The target is restriction endonuclease subunit R from a Bacteroidota bacterium, possibly a single domain of it.

Target sequence: MKSLQIQFRNYDFRFRKEKEEEKIFDIIRKKFVALTPEEFVRQNILHHLVFDKHYPKGLISIETGLKVFELNKRTDLIVFDKNAKPFLLIECKAPAIKVTQAVLDQVSRYNLKLKAPFIVVSNGNETLICKINFETEEYIFLQELPAIDGK

Starting minibinder sequence: MTDEEKFKKANEKYPGISASYLFPSFLLKKIPPGEEITLSISYPDGKLKNLTEEEKKEFLKILNE

Predicted complex (target, then binder):
Amino acid sequence: MKSLQIQFRNYDFRFRKEKEEEKIFDIIRKKFVALTPEEFVRQNILHHLVFDKHYPKGLISIETGLKVFELNKRTDLIVFDKNAKPFLLIECKAPAIKVTQAVLDQVSRYNLKLKAPFIVVSNGNETLICKINFETEEYIFLQELPAIDGK
Amino acid sequence: MTDEEKFKKANEKYPGISASYLFPSFLLKKIPPGEEITLSISYPDGKLKNLTEEEKKEFLKILNE
């Protein structure tokens, strides 16, 4: 199992205090959401995908697994391909959560319904990127995010 | 320690390194409700690479305690 460290750039983040709630602006959902350690990781990953890897915002969805695939996970990050099929499932964890094989296995079981060919697990400090072979149930560990255009 | 004290201690010892949500959370505690701030920051701060492994552990320990 080989992890990598994503090289995040400085991104412009908007933060707001709503009553006693600390919020961060979500560039995909276009609204302020609760600021948590996990959410800050998710927002950094989102900015990396959009601004560094040039993933189209229109292909990135948050919380779609619950709405479309009737999954219990509330804050999943799914990237779709041009044919509206799941392409990449991303599980974001708070920095204190270790990225382990057990975490990867849980995300893989969740992905059985989504069937995204790529999965990512990241706590911001460590990131696992895997290509899934659904026939053999094998993971191939990658050292970079896949190109959205097949490159 | 409070989040303010953690941030001050970490920044005093390792100036210019922002490596967690604690920095924006600290600033948000200081502003009135309804106010907004914009920060140009990263996570983890790439400047952590300039530290030794021992210094990285100390920095992260301060922020995460």
């Amino acid at each position: 199992m080989k992890s990598l460290q994503i090289q995040f750039r400085n991104y412009d983040f908007r933060f707001r205090k709503e009553k006693e709630e600390e919020k961060i602006f979500d560039i995909i959902r276009k609204k302020f959401v609760a600021l948590t350690p996990e959410e800050f990781v998710r927002q950094n990953i989102l900015h990396h995908l959009v601004f560094d890897k040039h993933y189209p915002k229109g292909l990135i969805s948050i919380e779609t697994g619950l709405k479309v695939f009737e999954l219990n996970k509330r804050t999943d990050l799914i990237v779709f391909d041009k044919n509206a099929k799941p392409f990449l499932l991303i599980e974001c964890k708070a920095p204190a959560i270790k990225v382990t094989q057990a975490v990867l296995d849980q995300v893989s079981r969740y992905n059985l319904k989504l069937k995204a060919p790529f999965i990512v697990v990241s706590n911001g400090n460590e990131t696992l990127i895997c290509k899934i072979n659904f026939e053999t149930e094998e993971y191939i560990f990658l050292q970079e995010l896949p190109a959205i255009d097949g490159k | 320690m409070t989040d303010e004290e953690k941030f001050k201690k970490a920044n005093e010892k390792y100036p210019g390194i922002s490596a967690s949500y604690l920095f924006p959370s600290f600033l948000l505690k200081k502003i009135p409700p309804g106010e907004e701030i914009t920060l140009s920051i990263s996570y983890p701060d790439g400047k952590l690479k300039n530290l030794t492994e021992e210094e990285k552990k100390e920095f992260l320990k301060i922020l995460n305690e």

Every structure and every change in binding described here is a computed prediction rather than a measurement.

Does the binder tolerate L28->Y with K29->N without loss of affinity? No, predicted affinity falls sharply. In the binder's second helix, L28 rests against target F15, R16 and E22, and K29 forms a salt bridge with E22. The variant cannot be placed reliably on the target. Tyrosine may crowd the site, and asparagine has no charge to offer E22, but either edit could be responsible.

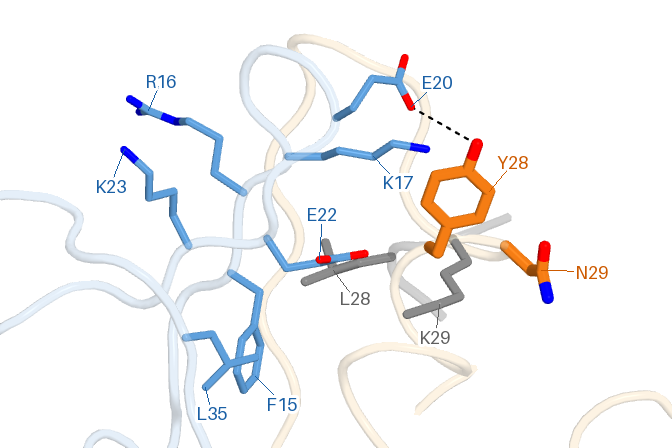
The L28->Y and K29->N edits near target F15, R16 and E22, with old side chains gray, new ones orange and target residues blue. These views use one predicted model apiece and draw its polar contacts as dashes; the discussion ignores those that don't recur across predictions.

Do E36->L and I37->L reduce the binder's affinity? Yes, the predicted drop is large. Both sit in the binder's first strand, where E36 forms salt bridges with target R14 and R16, and I37 pairs its backbone with target F15 while touching that ring. No dependable complex emerges. Leucine cannot replace the acid's charge, and it generally favors strands less than isoleucine, so both edits are suspects.

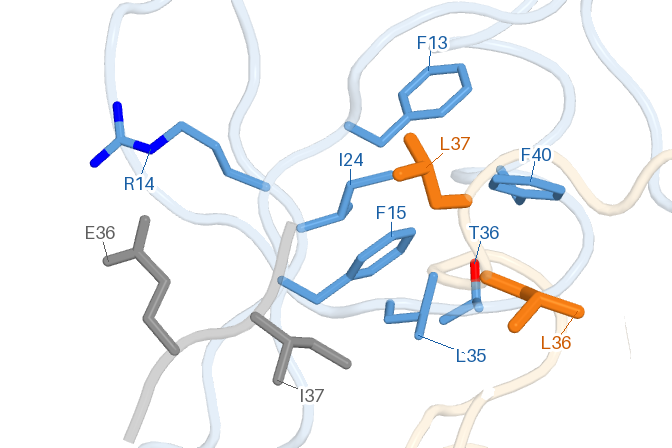
E36->L and I37->L, overlaid on the earlier pose beside target R14 and F15.

Does the variant with K29->E and Y43->Q retain, exceed or fall short of the starting design's binding? It is predicted to fall far short. Its position on the target is uncertain. Binder Y43, in a loop, only grazes target F8, F40 and N44, whereas the edit at 29 turns the partner of target E22 into a like charge. Repulsion is a plausible cause, though the pair does not isolate it.

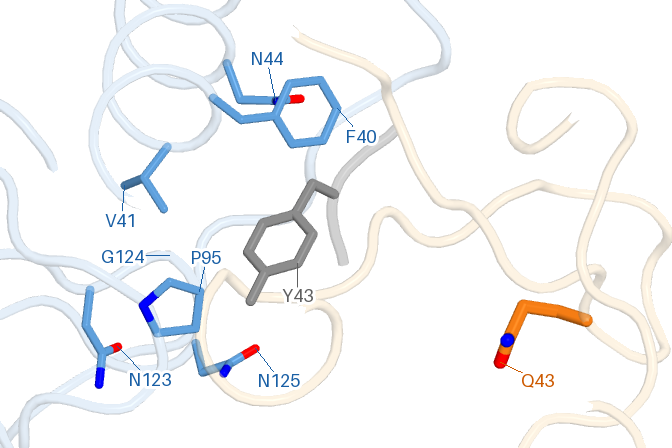
Y43->Q, overlaid on the earlier pose near target F40 and N44.

Can P24->A and N50->D be made without losing affinity? Yes, and predicted affinity even improves greatly. Binder A24 keeps the proline's contact with target F15. In a binder loop, D50 meets target P95 and A96, where asparagine had no lasting contact. Binder I17 also gains contact with target F40 and G124, and binder S20 with F40. Alanine restores a backbone NH and may let the helix seat better, but the credit belongs to the pair. Both edits carry forward in the best design so far.

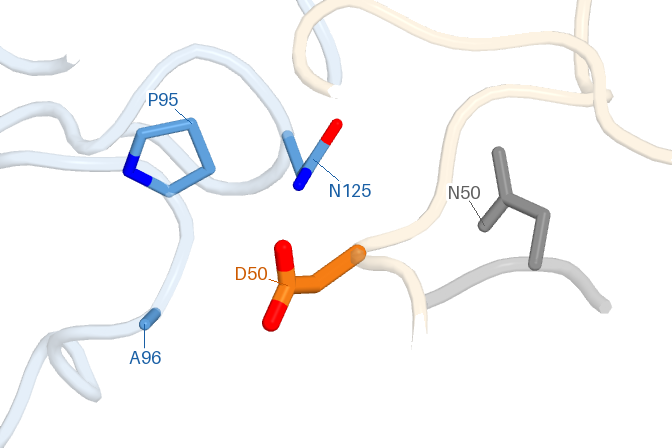
N50->D beside target P95 and A96, with the old binder overlaid on the new pose.

Does L28->Y with E35->I weaken binding? Yes, by a wide margin in the prediction. Binder L28 now adds a backbone hydrogen bond to target K17 to its earlier contacts, and binder E35 pairs backbone to backbone with the same lysine. The variant finds no convincing fit. Tyrosine at 28 has now appeared in both this setback and the first, which suggests limited room, although it is never tried alone.

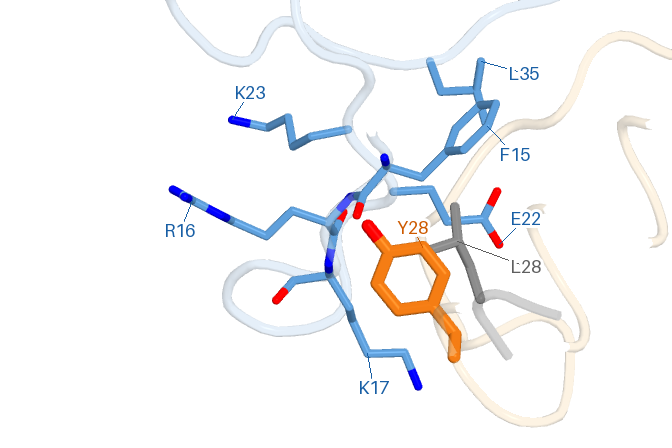
L28->Y, overlaid on the earlier pose among target F15, R16, K17 and E22.

How does the variant with Y21->W and I41->V compare with the best design so far? Its computed binding is much weaker. In the binder's helix, W21 keeps the tyrosine's contacts with target L35, T36 and P37. In the loop after the strand, V41 still hydrogen-bonds to the backbone of target Y11 and touches F13. Both, however, lose target F40, so that ring may need close cover. Binder K49 gains a hydrogen bond to target N125, but binder L28 and I31 lose theirs to K17, and the salt bridge to target E22 breaks.

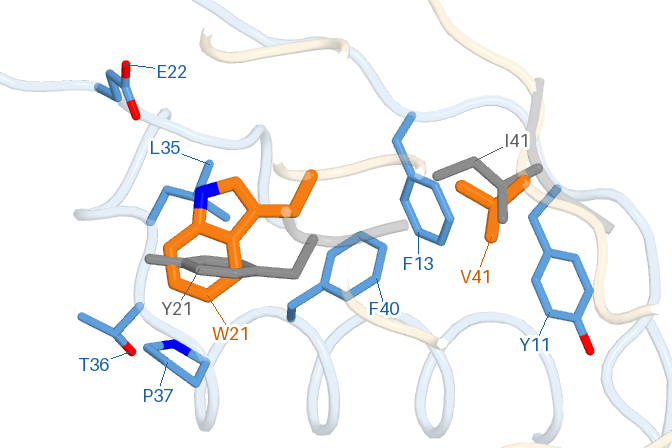
Y21->W and I41->V with target F13, L35, P37 and F40.

Are I17->W and L39->K tolerated? No, much of the predicted affinity is lost. Binder I17, in the second helix, nestles among target F8, F40, P95 and G124. Tryptophan gives up F8 and reaches V41, N44 and N125. On the binder's strand, K39 keeps the backbone pairing with target F13 but loses the leucine's contact with F15. Excess bulk at one site or lost hydrophobic cover at the other could explain the result.

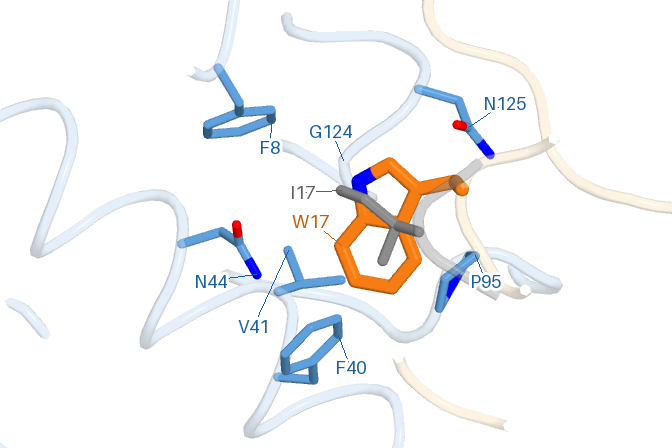
I17->W among target F8, F40, N44 and P95.

Do I17->D and P33->K lower affinity? Yes, it is predicted to decline steeply. Binder D17 retains target F40 and P95 but loses F8 and G124, and a charge probably suits this largely nonpolar patch poorly. Binder K33 turns a faint loop contact into a salt bridge with target E20, and binder I41, Y43 and L48 pick up contacts. Meanwhile, binder L28 and I31 again lose their hydrogen bonds to target K17, and the salt bridge to target E22 disappears.

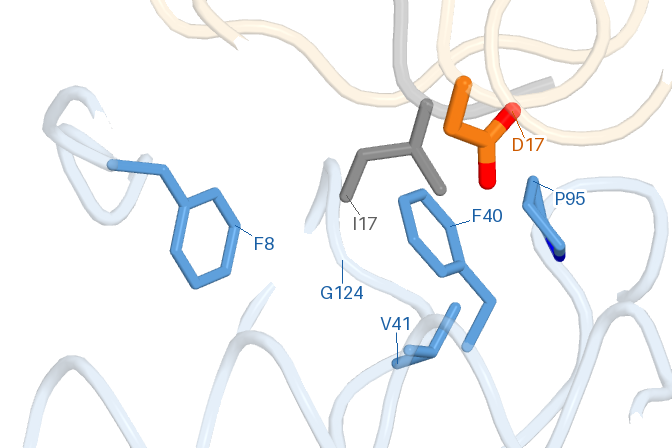
I17->D near target F8, F40, P95 and G124.

Does Y21->R with L39->Y match, beat or trail the best design so far? It trails badly in the prediction. No trustworthy arrangement is found. Arginine brings charge to the mostly hydrophobic surface around target L35, P37 and F40, while tyrosine puts a larger, polar-tipped ring where leucine met target F15. Either could spoil the fit.

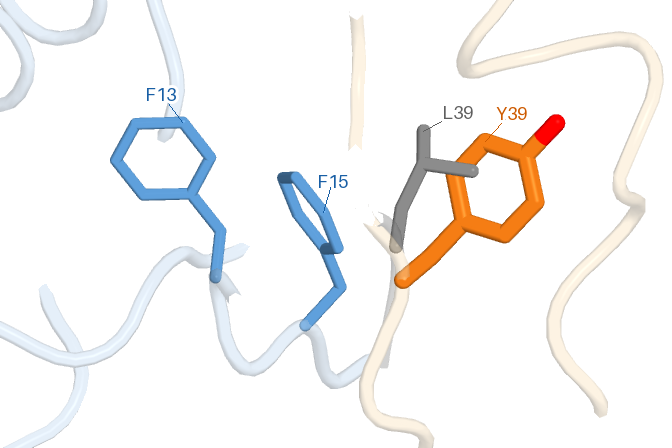
L39->Y beside target F13 and F15.

Is I17->W tolerated on its own? No, the predicted loss is large. Binder W17 keeps all the isoleucine's partners, adds target V41 and N44, and hydrogen-bonds to N125. Binder L48 also bonds to N125, but lets go of target Q5, and binder L28 and I31 lose their bonds to target K17. The big ring may shift the whole binder, enriching one site at the expense of distant ones. This edit could therefore account for the earlier loss with L39->K.

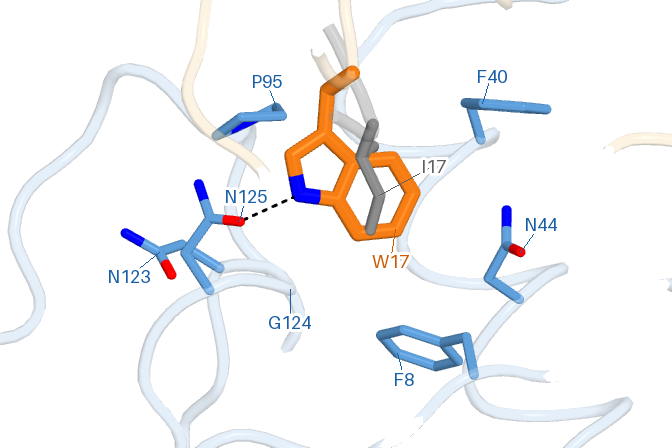
I17->W with target F8, F40, N44 and N125.

Does K49->R cost the binder affinity? Yes, a great deal is predicted to go. Binder K49 lies in a loop and only brushes target N125, yet with arginine the complex can no longer be modelled with confidence. The charge is preserved, and the contacts do not explain the result.

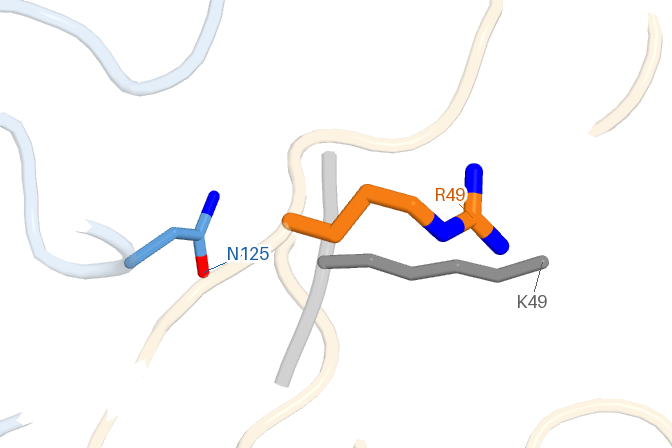
K49->R, overlaid on the earlier pose near target N125.

Where does the variant with P32->W and K49->Q stand against the best design so far? Far below it in predicted binding. These binder loop residues have only glancing contacts, P32 with target K17 and K49 with N125, and the variant has no well-defined placement. Proline may shape the turn into the strand, but position 49 has already proved sensitive by itself.

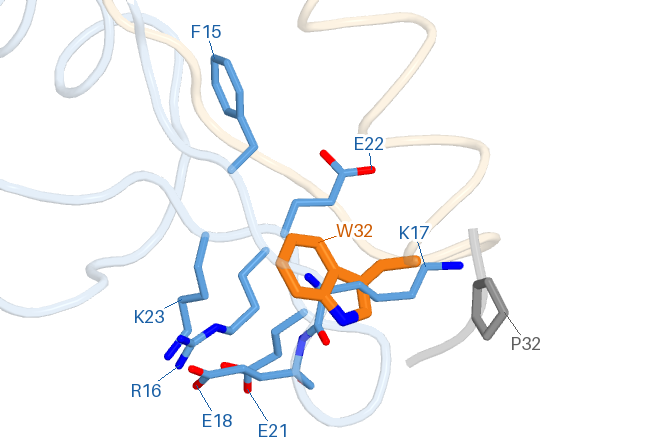
P32->W, overlaid on the earlier pose near target R16, K17 and E18.

Can the binder take S20->G and L48->E and keep its affinity? No, modelled binding weakens severely. Binder S20 touches target F40, while binder L48 leans on target Q5 and hydrogen-bonds to it through the backbone. How the variant would sit is unclear. Glycine removes a side chain and may loosen the helix, and glutamate replaces a hydrophobic loop contact with a charge.

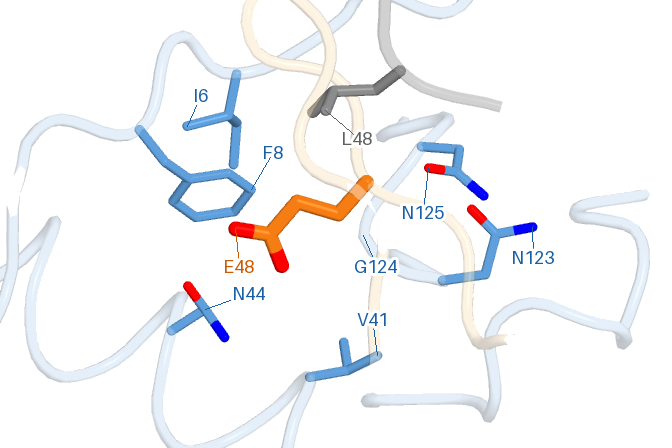
L48->E, overlaid on the earlier pose near target I6, F8 and N44.

Does S18->D reduce affinity? No, predicted affinity seems steady. From the binder's helix, D18 makes fuller contact with target P95 than serine did, and binder L48 gains target N125, but binder D50 loses P95. The changes may simply cancel, and the edit is not kept.

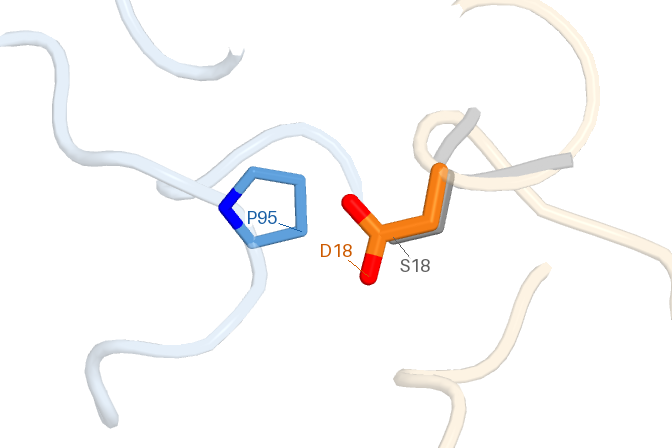
S18->D beside target P95.

Does I17->M with T38->S retain, exceed or fall short of the best binding so far? It is predicted to retain it. Binder M17 keeps target F8, F40, P95 and G124 and adds N44. A flexible hydrophobic chain seems to fit where tryptophan and aspartate fit poorly. On the strand, S38 skims target F13 and R14 much as threonine did, while binder E36 loses some contact with target R16. Neither edit carries forward.

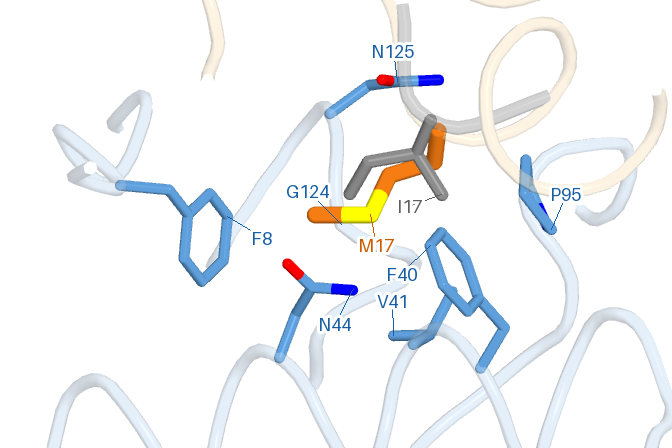
I17->M among target F8, F40, N44 and P95.

Are S25->V and S42->E accepted without a loss? No, predicted affinity drops heavily. Binder S25 hydrogen-bonds from the helix to target E22, and loop residue S42 lies against target N10. The variant yields no reliable structure of the complex. Valine cannot make that side-chain bond and is a poorer fit beside an acid, though the longer, charged side chain at 42 may also matter.

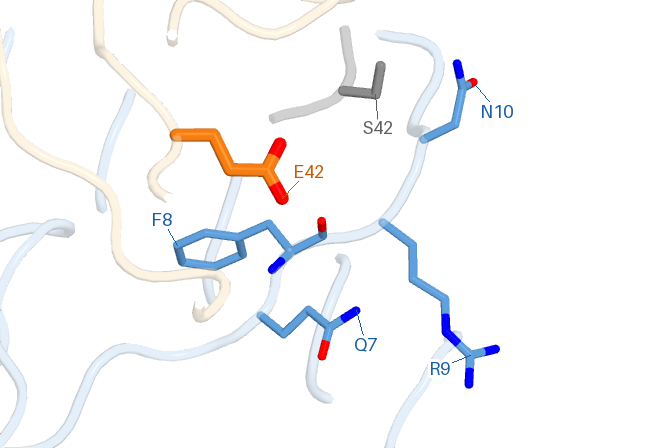
S42->E, overlaid on the earlier pose near target R9 and N10.

Do I31->A and I41->F weaken binding? No, predicted affinity increases. Binder A31 gives up side-chain contact with target K17 but keeps the backbone hydrogen bond. Binder F41 loses its backbone bond to target Y11, yet touches F15 as well as F13 and F40. Filling this aromatic cluster may outweigh that loss and others, between binder E36 and target R16, binder I37 and target F15, and binder S40 and target D12. That reading fits the poor showing of the variant with the smaller valine, although neither substitution is tested alone. Both edits enter the best design so far.

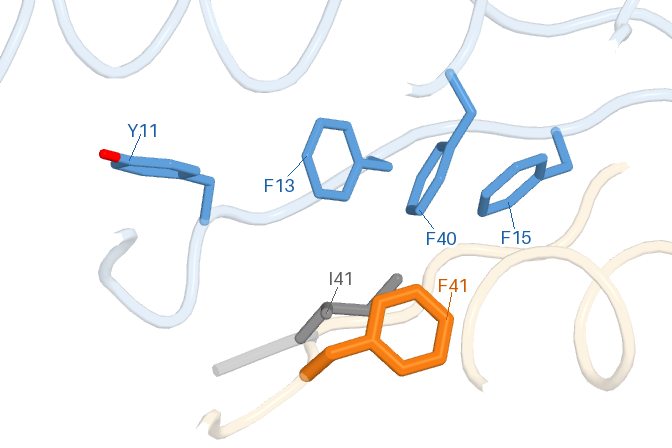
I41->F with target Y11, F13, F15 and F40.

How does P32->W with L48->T measure up to this updated design? It is predicted to bind far more weakly. The binder adopts a different pose, in which W32 leaves the neighborhood of target K17 for T36 and P37, and T48 has no persistent contact in place of the leucine's hold on target Q5. The new tryptophan contacts thus belong to a rearranged complex, and either edit might have prompted the move.

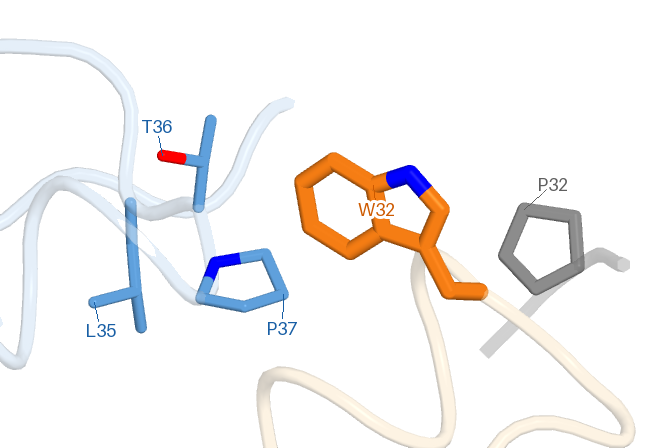
P32->W near target L35, T36 and P37, with the old binder overlaid on the new pose.

Is D45->E tolerated without loss of affinity? Yes, and predicted affinity even rises. In its binder loop, glutamate merely skims target Q7, just as aspartate did. Binder S40 gains contact with target N10, while binder L48 loses its side-chain contact with target Q5. These small shifts do not clearly explain the gain. The edit is kept.

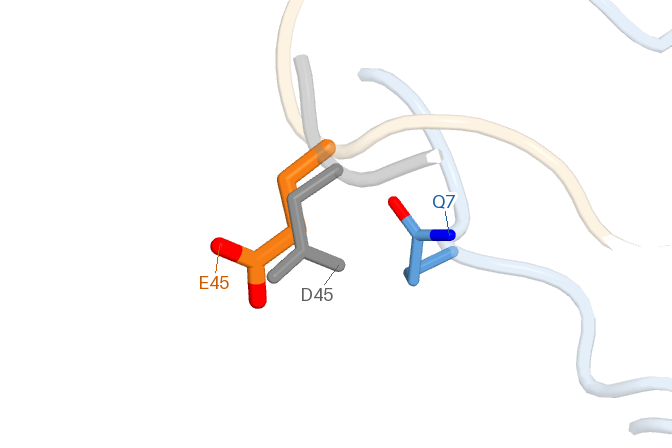
D45->E near target Q7.

The best design overall carries P24->A, I31->A, I41->F, D45->E and N50->D, and is predicted to bind far better than the start, with a confidently modelled interface.

Final sequence: MTDEEKFKKANEKYPGISASYLFASFLLKKAPPGEEITLSFSYPEGKLKDLTEEEKKEFLKILNE

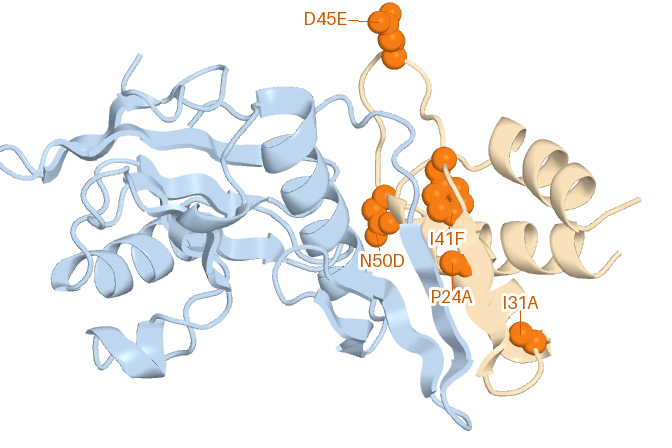
The final complex, with the target pale blue, the binder pale orange and side chains that differ from the start shown as orange spheres.

What does this target want from a binder? The predictions favor a strand that pairs its backbone with target F13, F15 and K17, together with hydrophobic cover for the target's exposed rings. On the binder, that means isoleucine or methionine at 17 against target F8 and F40, tyrosine at 21 over target L35, P37 and F40, leucines at 28 and 39 against target F15, and phenylalanine at 41 between target F13 and F40. Around this core, they favor keeping binder S25 and K29 for target E22, binder E36 for target R14 and R16, and binder L48 near target Q5. Binder A24 with D50, A31 with F41, and E45 alone each bring a predicted gain.

The predictions argue against tryptophan at binder position 17 and arginine at 49. With less certainty, because the edits came in pairs, they also disfavor charge in the hydrophobic sites, bulky rings at 28 and 32, and removing the partners of the target's charged residues. Above all, they favor side chains that fill their own site while leaving the binder's hold on target K17 and E22 intact.